The target is a DUF1499 domain-containing protein from Rhodohalobacter sp.

Target sequence: MAVYFPLQGSQTSDIPSNPQMHPDIEECPDSPNCIVVSKRFETEADQLYEFLEKAIADLNPHESEADLSELKIKSVFKIPLFGFKDDVLAIVEADGANSVVHIKSSSRVGYSDLGVNRRRVKKIFRKLESYLIVLNNSD

Starting nanobody, numbered sequentially along the chain: QVQLQESGGGLVQAGGSLRLSCAVSGITFSRSMLYWYRQAPGKQRELVAIIFISGRTVYADSAKGRFTISRDNTKNTVYLQMDNLKPEDTAVYYCNATGSARQYWGQGTQVTVSS

All structures and binding effects described here come from computer prediction, not measurement.

What happens when the binder changes from T to Q at position 98? This CDR3 threonine rests against K54 on a target helix.

Prediction: The design is predicted to bind much more weakly than the starting nanobody, which remains the baseline. No reliable bound arrangement emerges, so the contacts cannot say why, though the longer glutamine may be hard to accommodate.

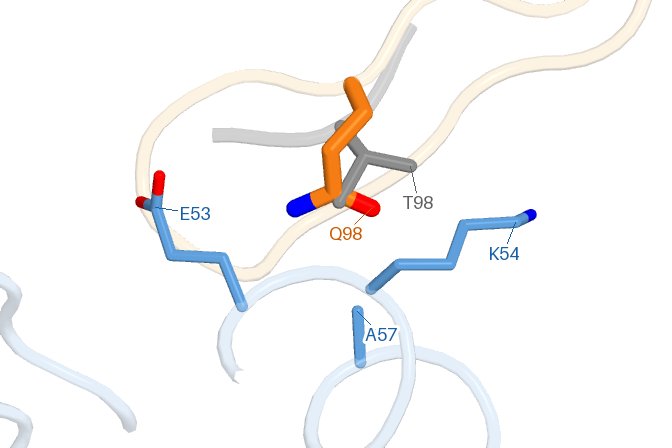
T to Q at position 98 near target E53, K54 and A57, with the old side chain gray, the new one orange and target residues blue. Throughout, dashed lines are the polar contacts of just the one model drawn; some don't hold up in repeat predictions, and the text doesn't count them.

What about Q to D at position 103? This CDR3 glutamine hydrogen-bonds to target K54 and to the backbone of A57, which it also touches.

Prediction: Binding weakens, and the mutation is dropped. Aspartate forms a salt bridge with K54 but loses the backbone bond and sits near the target's negative D58. Those costs may outweigh the new attraction.

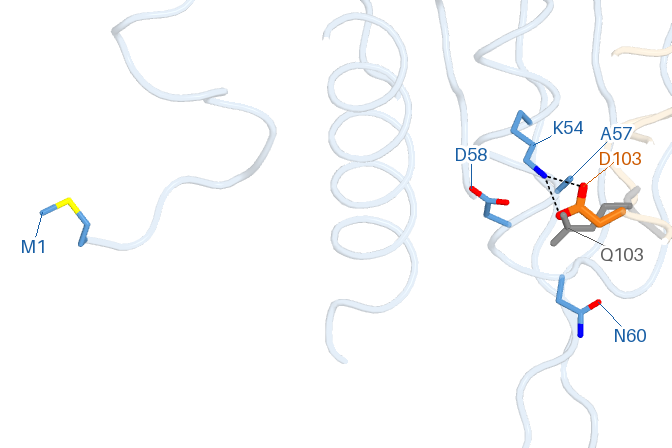
Q to D at position 103, with target K54, A57 and D58.

How does F to L at position 52 fare? The CDR2 phenylalanine lies against Q47, E50 and F51 of the target helix.

Prediction: This design is predicted to bind more tightly and becomes the baseline. Leucine keeps E50 and F51 but leaves Q47, while binder V58 gains contact with target V134 and L135. A smaller hydrophobic side chain may let CDR2 settle against both helices.

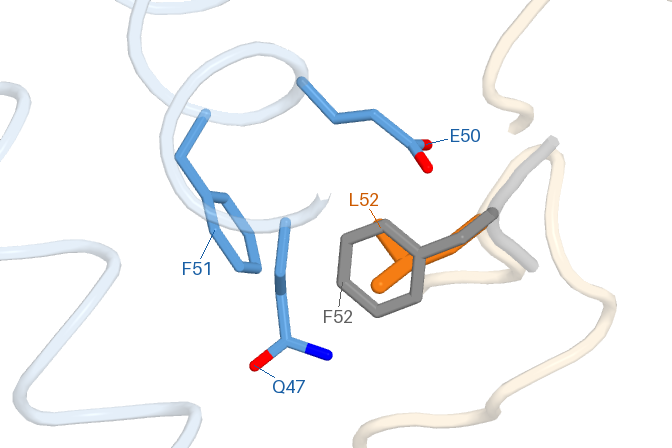
F to L at position 52, with target Q47, E50 and F51.

What follows from V to A at position 58? This CDR2 valine now meets V134, L135 and S138 on the target's C-terminal helix.

Prediction: Binding tightens, so A58 joins L52 in the baseline. Alanine still reaches the hydrophobic V134 and L135, though not S138, and binder A101 loses its backbone hydrogen bond to target E53. A methyl group may simply fit this spot more comfortably.

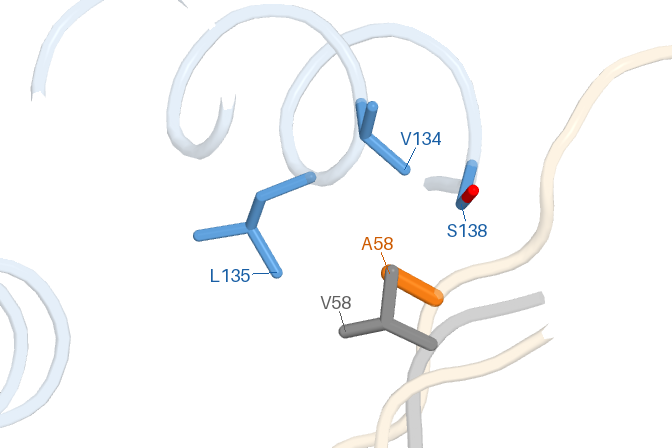
V to A at position 58, with target V134, L135 and S138.

What does Y to S at position 59 do? This CDR2 tyrosine hydrogen-bonds through its backbone to target S138.

Prediction: Binding is about the same, and Y59 stays. Serine makes the same backbone bond, which suggests that the ring contributes little here.

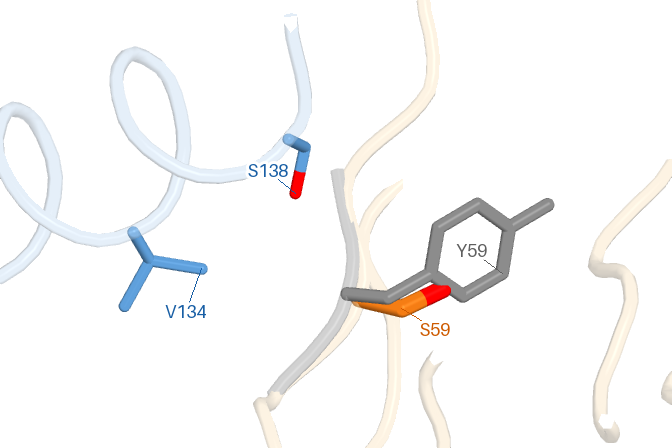
Y to S at position 59, with target V134 and S138.

How does the design respond to S to H at position 100? The backbone of this CDR3 serine hydrogen-bonds to target E53 and to S64 on a nearby strand.

Prediction: There is no appreciable change, and the baseline stands. Histidine preserves these bonds, as might be expected of contacts made by the main chain.

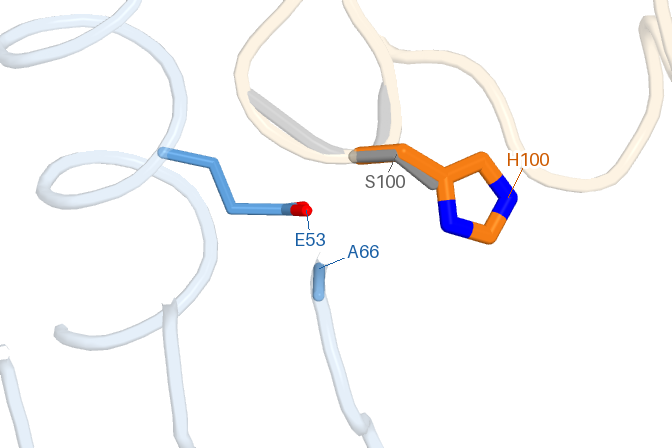
S to H at position 100, with target E53 and A66.

What comes of R to Q at position 102? The CDR3 arginine leans on target S64.

Prediction: The design binds about as tightly as the baseline and is not adopted. Neutral glutamine also touches S64, so the positive charge seems dispensable.

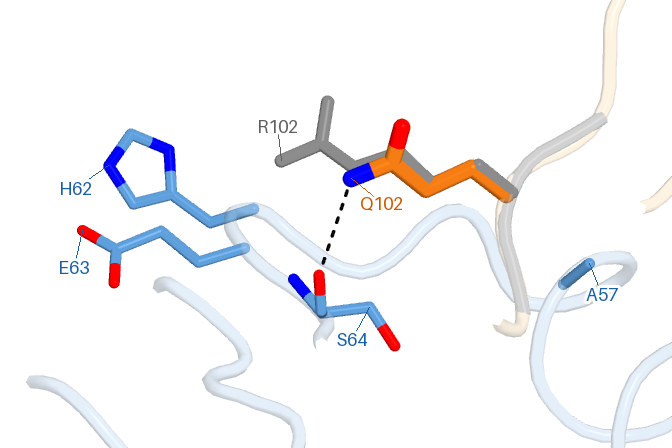
R to Q at position 102, with target H62, E63 and S64.

And R to K at position 102, where the arginine meets target S64?

Prediction: Binding again holds steady, and R102 remains. Lysine makes the same contact, suggesting that various long polar side chains serve equally well.

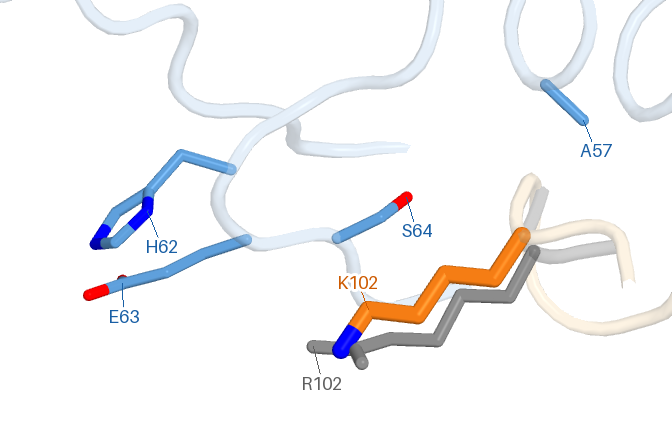
R to K at position 102, with target H62, E63 and S64.

What is the effect of S to R at position 54? This CDR2 serine only grazes target E50.

Prediction: Affinity is essentially unchanged, so the serine stays. Arginine also just brushes E50 and forms no salt bridge. An opposite charge nearby does not guarantee a pairing.

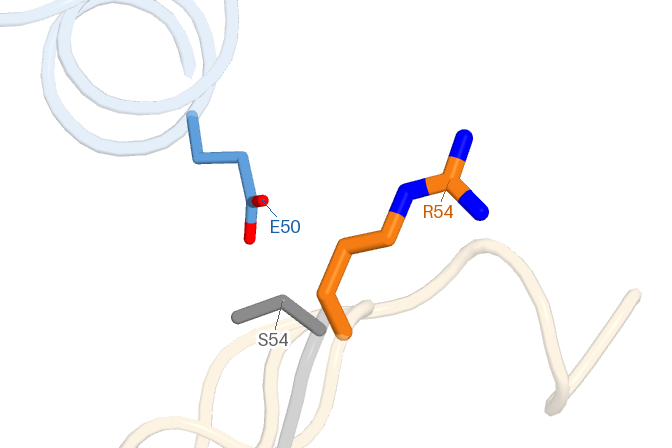
S to R at position 54, with target E50.

What happens with A to S at position 101? This CDR3 alanine nestles against target E53 and I56.

Prediction: The design is predicted to bind more weakly and is set aside. Serine bonds to E53 through its backbone and touches S64, but contact with I56 disappears, as does the backbone bond from binder S100 to target S64. A hydroxyl probably suits the hydrophobic I56 poorly and nudges the loop.

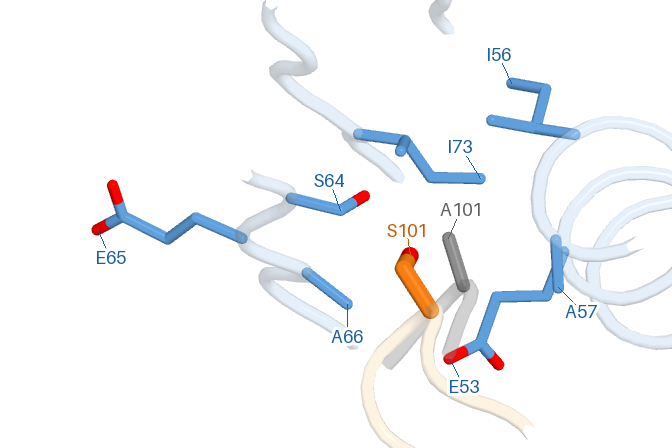
A to S at position 101, with target E53, I56 and S64.

How does R to W at position 56 turn out? The CDR2 arginine hydrogen-bonds to target Q47 and lies along both Q47 and L135.

Prediction: Binding becomes much weaker, and the baseline is retained. Tryptophan touches L135 but loses Q47, and binder A58 loses its own contact with L135. The bulky, uncharged ring may crowd its neighbor while offering no replacement polar interaction.

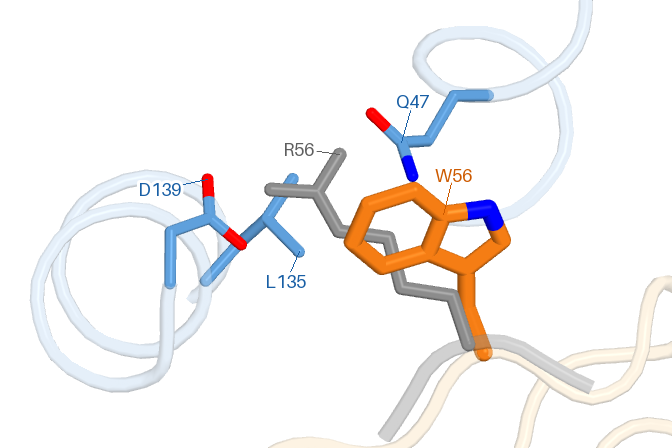
R to W at position 56, with target Q47, L135 and D139.

What about R to K at position 56, replacing that same arginine beside target Q47 and L135?

Prediction: This design roughly matches the baseline, which keeps R56. Lysine also loses Q47, but it holds L135 and forms a salt bridge with target D139. Losing Q47 therefore seems insufficient to explain the tryptophan result; flexibility and positive charge may matter more.

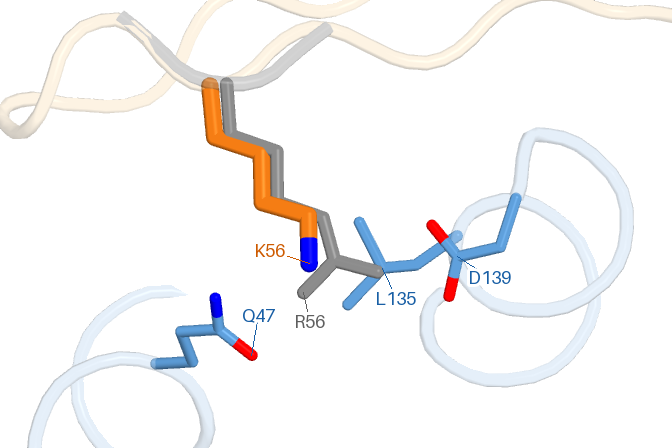
R to K at position 56, with target Q47, L135 and D139.

What does M to S at position 33 bring? This CDR1 methionine presses against target E50.

Prediction: The design is predicted to bind more tightly, and S33 enters the baseline alongside L52 and A58. Serine hardly reaches E50, and binder R56 no longer lies along target Q47, but binder A101 regains its backbone bond to E53. Removing bulk near the acidic helix surface may let CDR3 seat better.

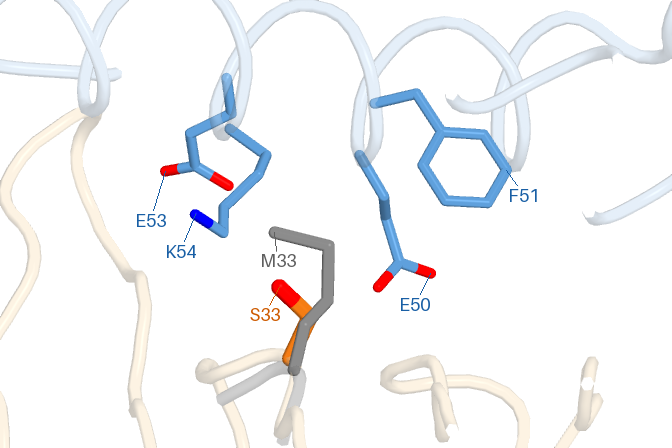
M to S at position 33, with target E50, F51, E53 and K54.

How does I to V at position 50 compare? This CDR2 isoleucine contacts the ring of target F51.

Prediction: Binding stays level, and I50 is kept. Valine still meets F51, and binder Y35 gains contact with target Y131. Either branched hydrophobic residue appears adequate.

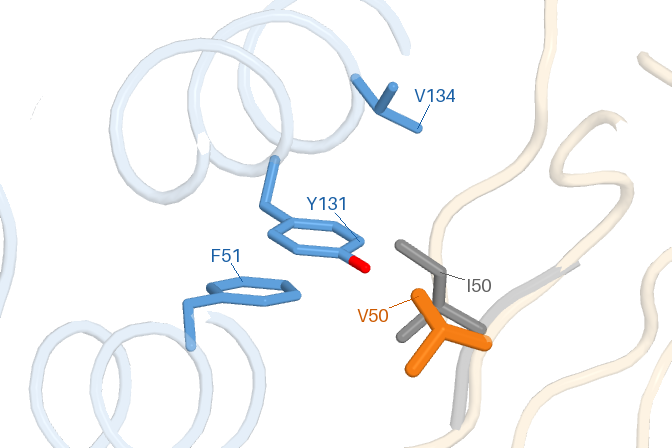
I to V at position 50, with target F51, Y131 and V134.

What follows from S to N at position 100, where the serine's backbone bonds to target E53 and S64?

Prediction: Affinity is about the same, so S100 stays. Asparagine keeps those bonds, adds others to the backbone of target S64 and A66, and touches E65. The new bonds may only repay the cost of displacing water.

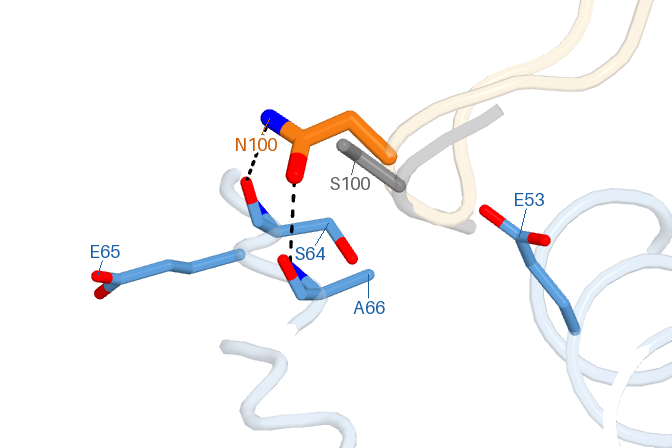
S to N at position 100, with target E53, S64, E65 and A66.

What results from Q to A at position 103? The glutamine still hydrogen-bonds to target K54 and the A57 backbone.

Prediction: The design binds much like the baseline and does not replace it. Alanine keeps only a nonpolar contact with A57, while binder N96 picks up a hydrogen bond to K54. Since aspartate also brought in that N96 bond, its predicted weaker binding on the earlier baseline more likely reflects its charge than the loss of glutamine's bonds.

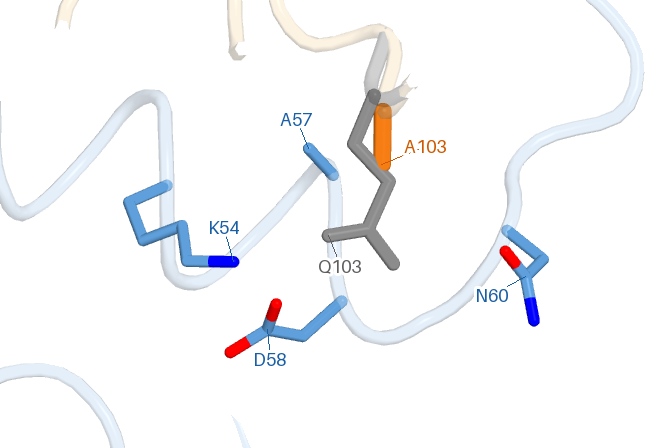
Q to A at position 103, with target K54, A57 and D58.

And Q to N at position 103, replacing the same partner of target K54 and A57?

Prediction: No real difference appears, and Q103 remains. Asparagine retains glutamine's contacts and adds a hydrogen bond to target D58. Binder R102 trades target S64 for a bond to the P61 backbone. Asparagine resembles aspartate in size, which again points to charge as the earlier problem.

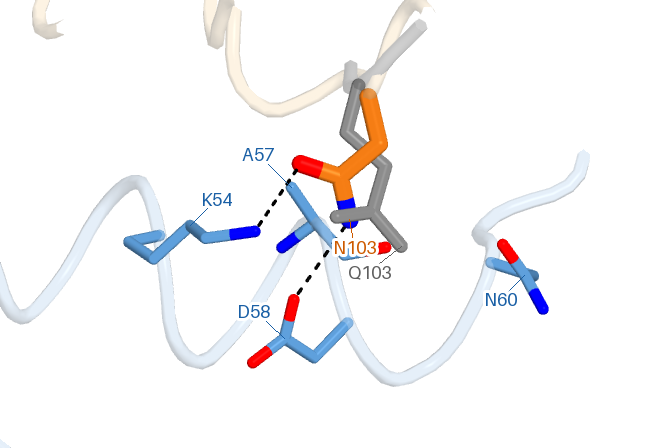
Q to N at position 103, with target K54, A57 and D58.

What happens with T to D at position 98, where the threonine sits against target K54?

Prediction: Binding is predicted to be weaker, and T98 stays. Aspartate touches K54 without forming a salt bridge and brings its negative charge close to target E53. Repulsion is a plausible cause; together with the glutamine result, this suggests a preference for a compact, neutral residue.

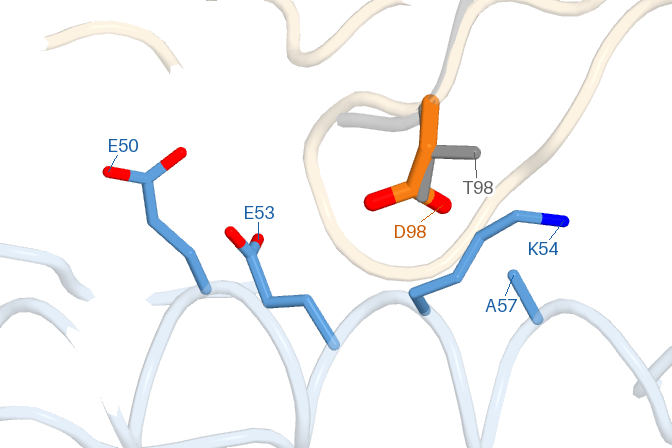
T to D at position 98, with target E50, E53 and K54.

The best design combines M to S at position 33, F to L at position 52 and V to A at position 58. It is predicted to bind much more tightly than the starting nanobody, with a confidently modelled interface.

Final sequence: QVQLQESGGGLVQAGGSLRLSCAVSGITFSRSSLYWYRQAPGKQRELVAIILISGRTAYADSAKGRFTISRDNTKNTVYLQMDNLKPEDTAVYYCNATGSARQYWGQGTQVTVSS

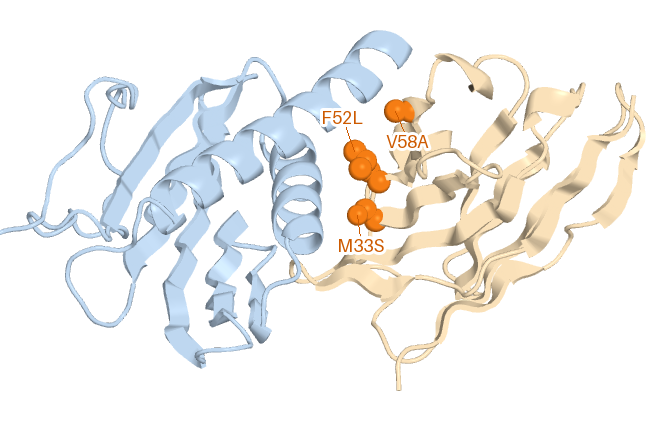
The final complex, with the target pale blue, the binder pale orange and side chains that differ from the start as orange spheres.

The predictions favor a binder that fits closely against two target helices without excess bulk. Modest hydrophobic side chains at binder positions 50, 52 and 58 cover target F51, V134 and L135, while a small serine is preferred to methionine at 33. Position 56 suits a flexible positive residue near target L135 and D139. In the final model, the binder's framework also contributes, with Y37 bonding to target K54 and Y131, and L47 meeting Y131 and V134.

In CDR3, the predictions favor threonine at 98 against target K54, alanine at 101 against I56, and backbone bonds from position 100 to E53 and S64. Binder positions 54, 59, 100 and 102 tolerate the replacements tried, as does 103 when they are neutral. The substitutions to avoid are aspartate at 98 or 103, near the target's acidic E53 and D58, glutamine at 98, serine at 101 and tryptophan at 56.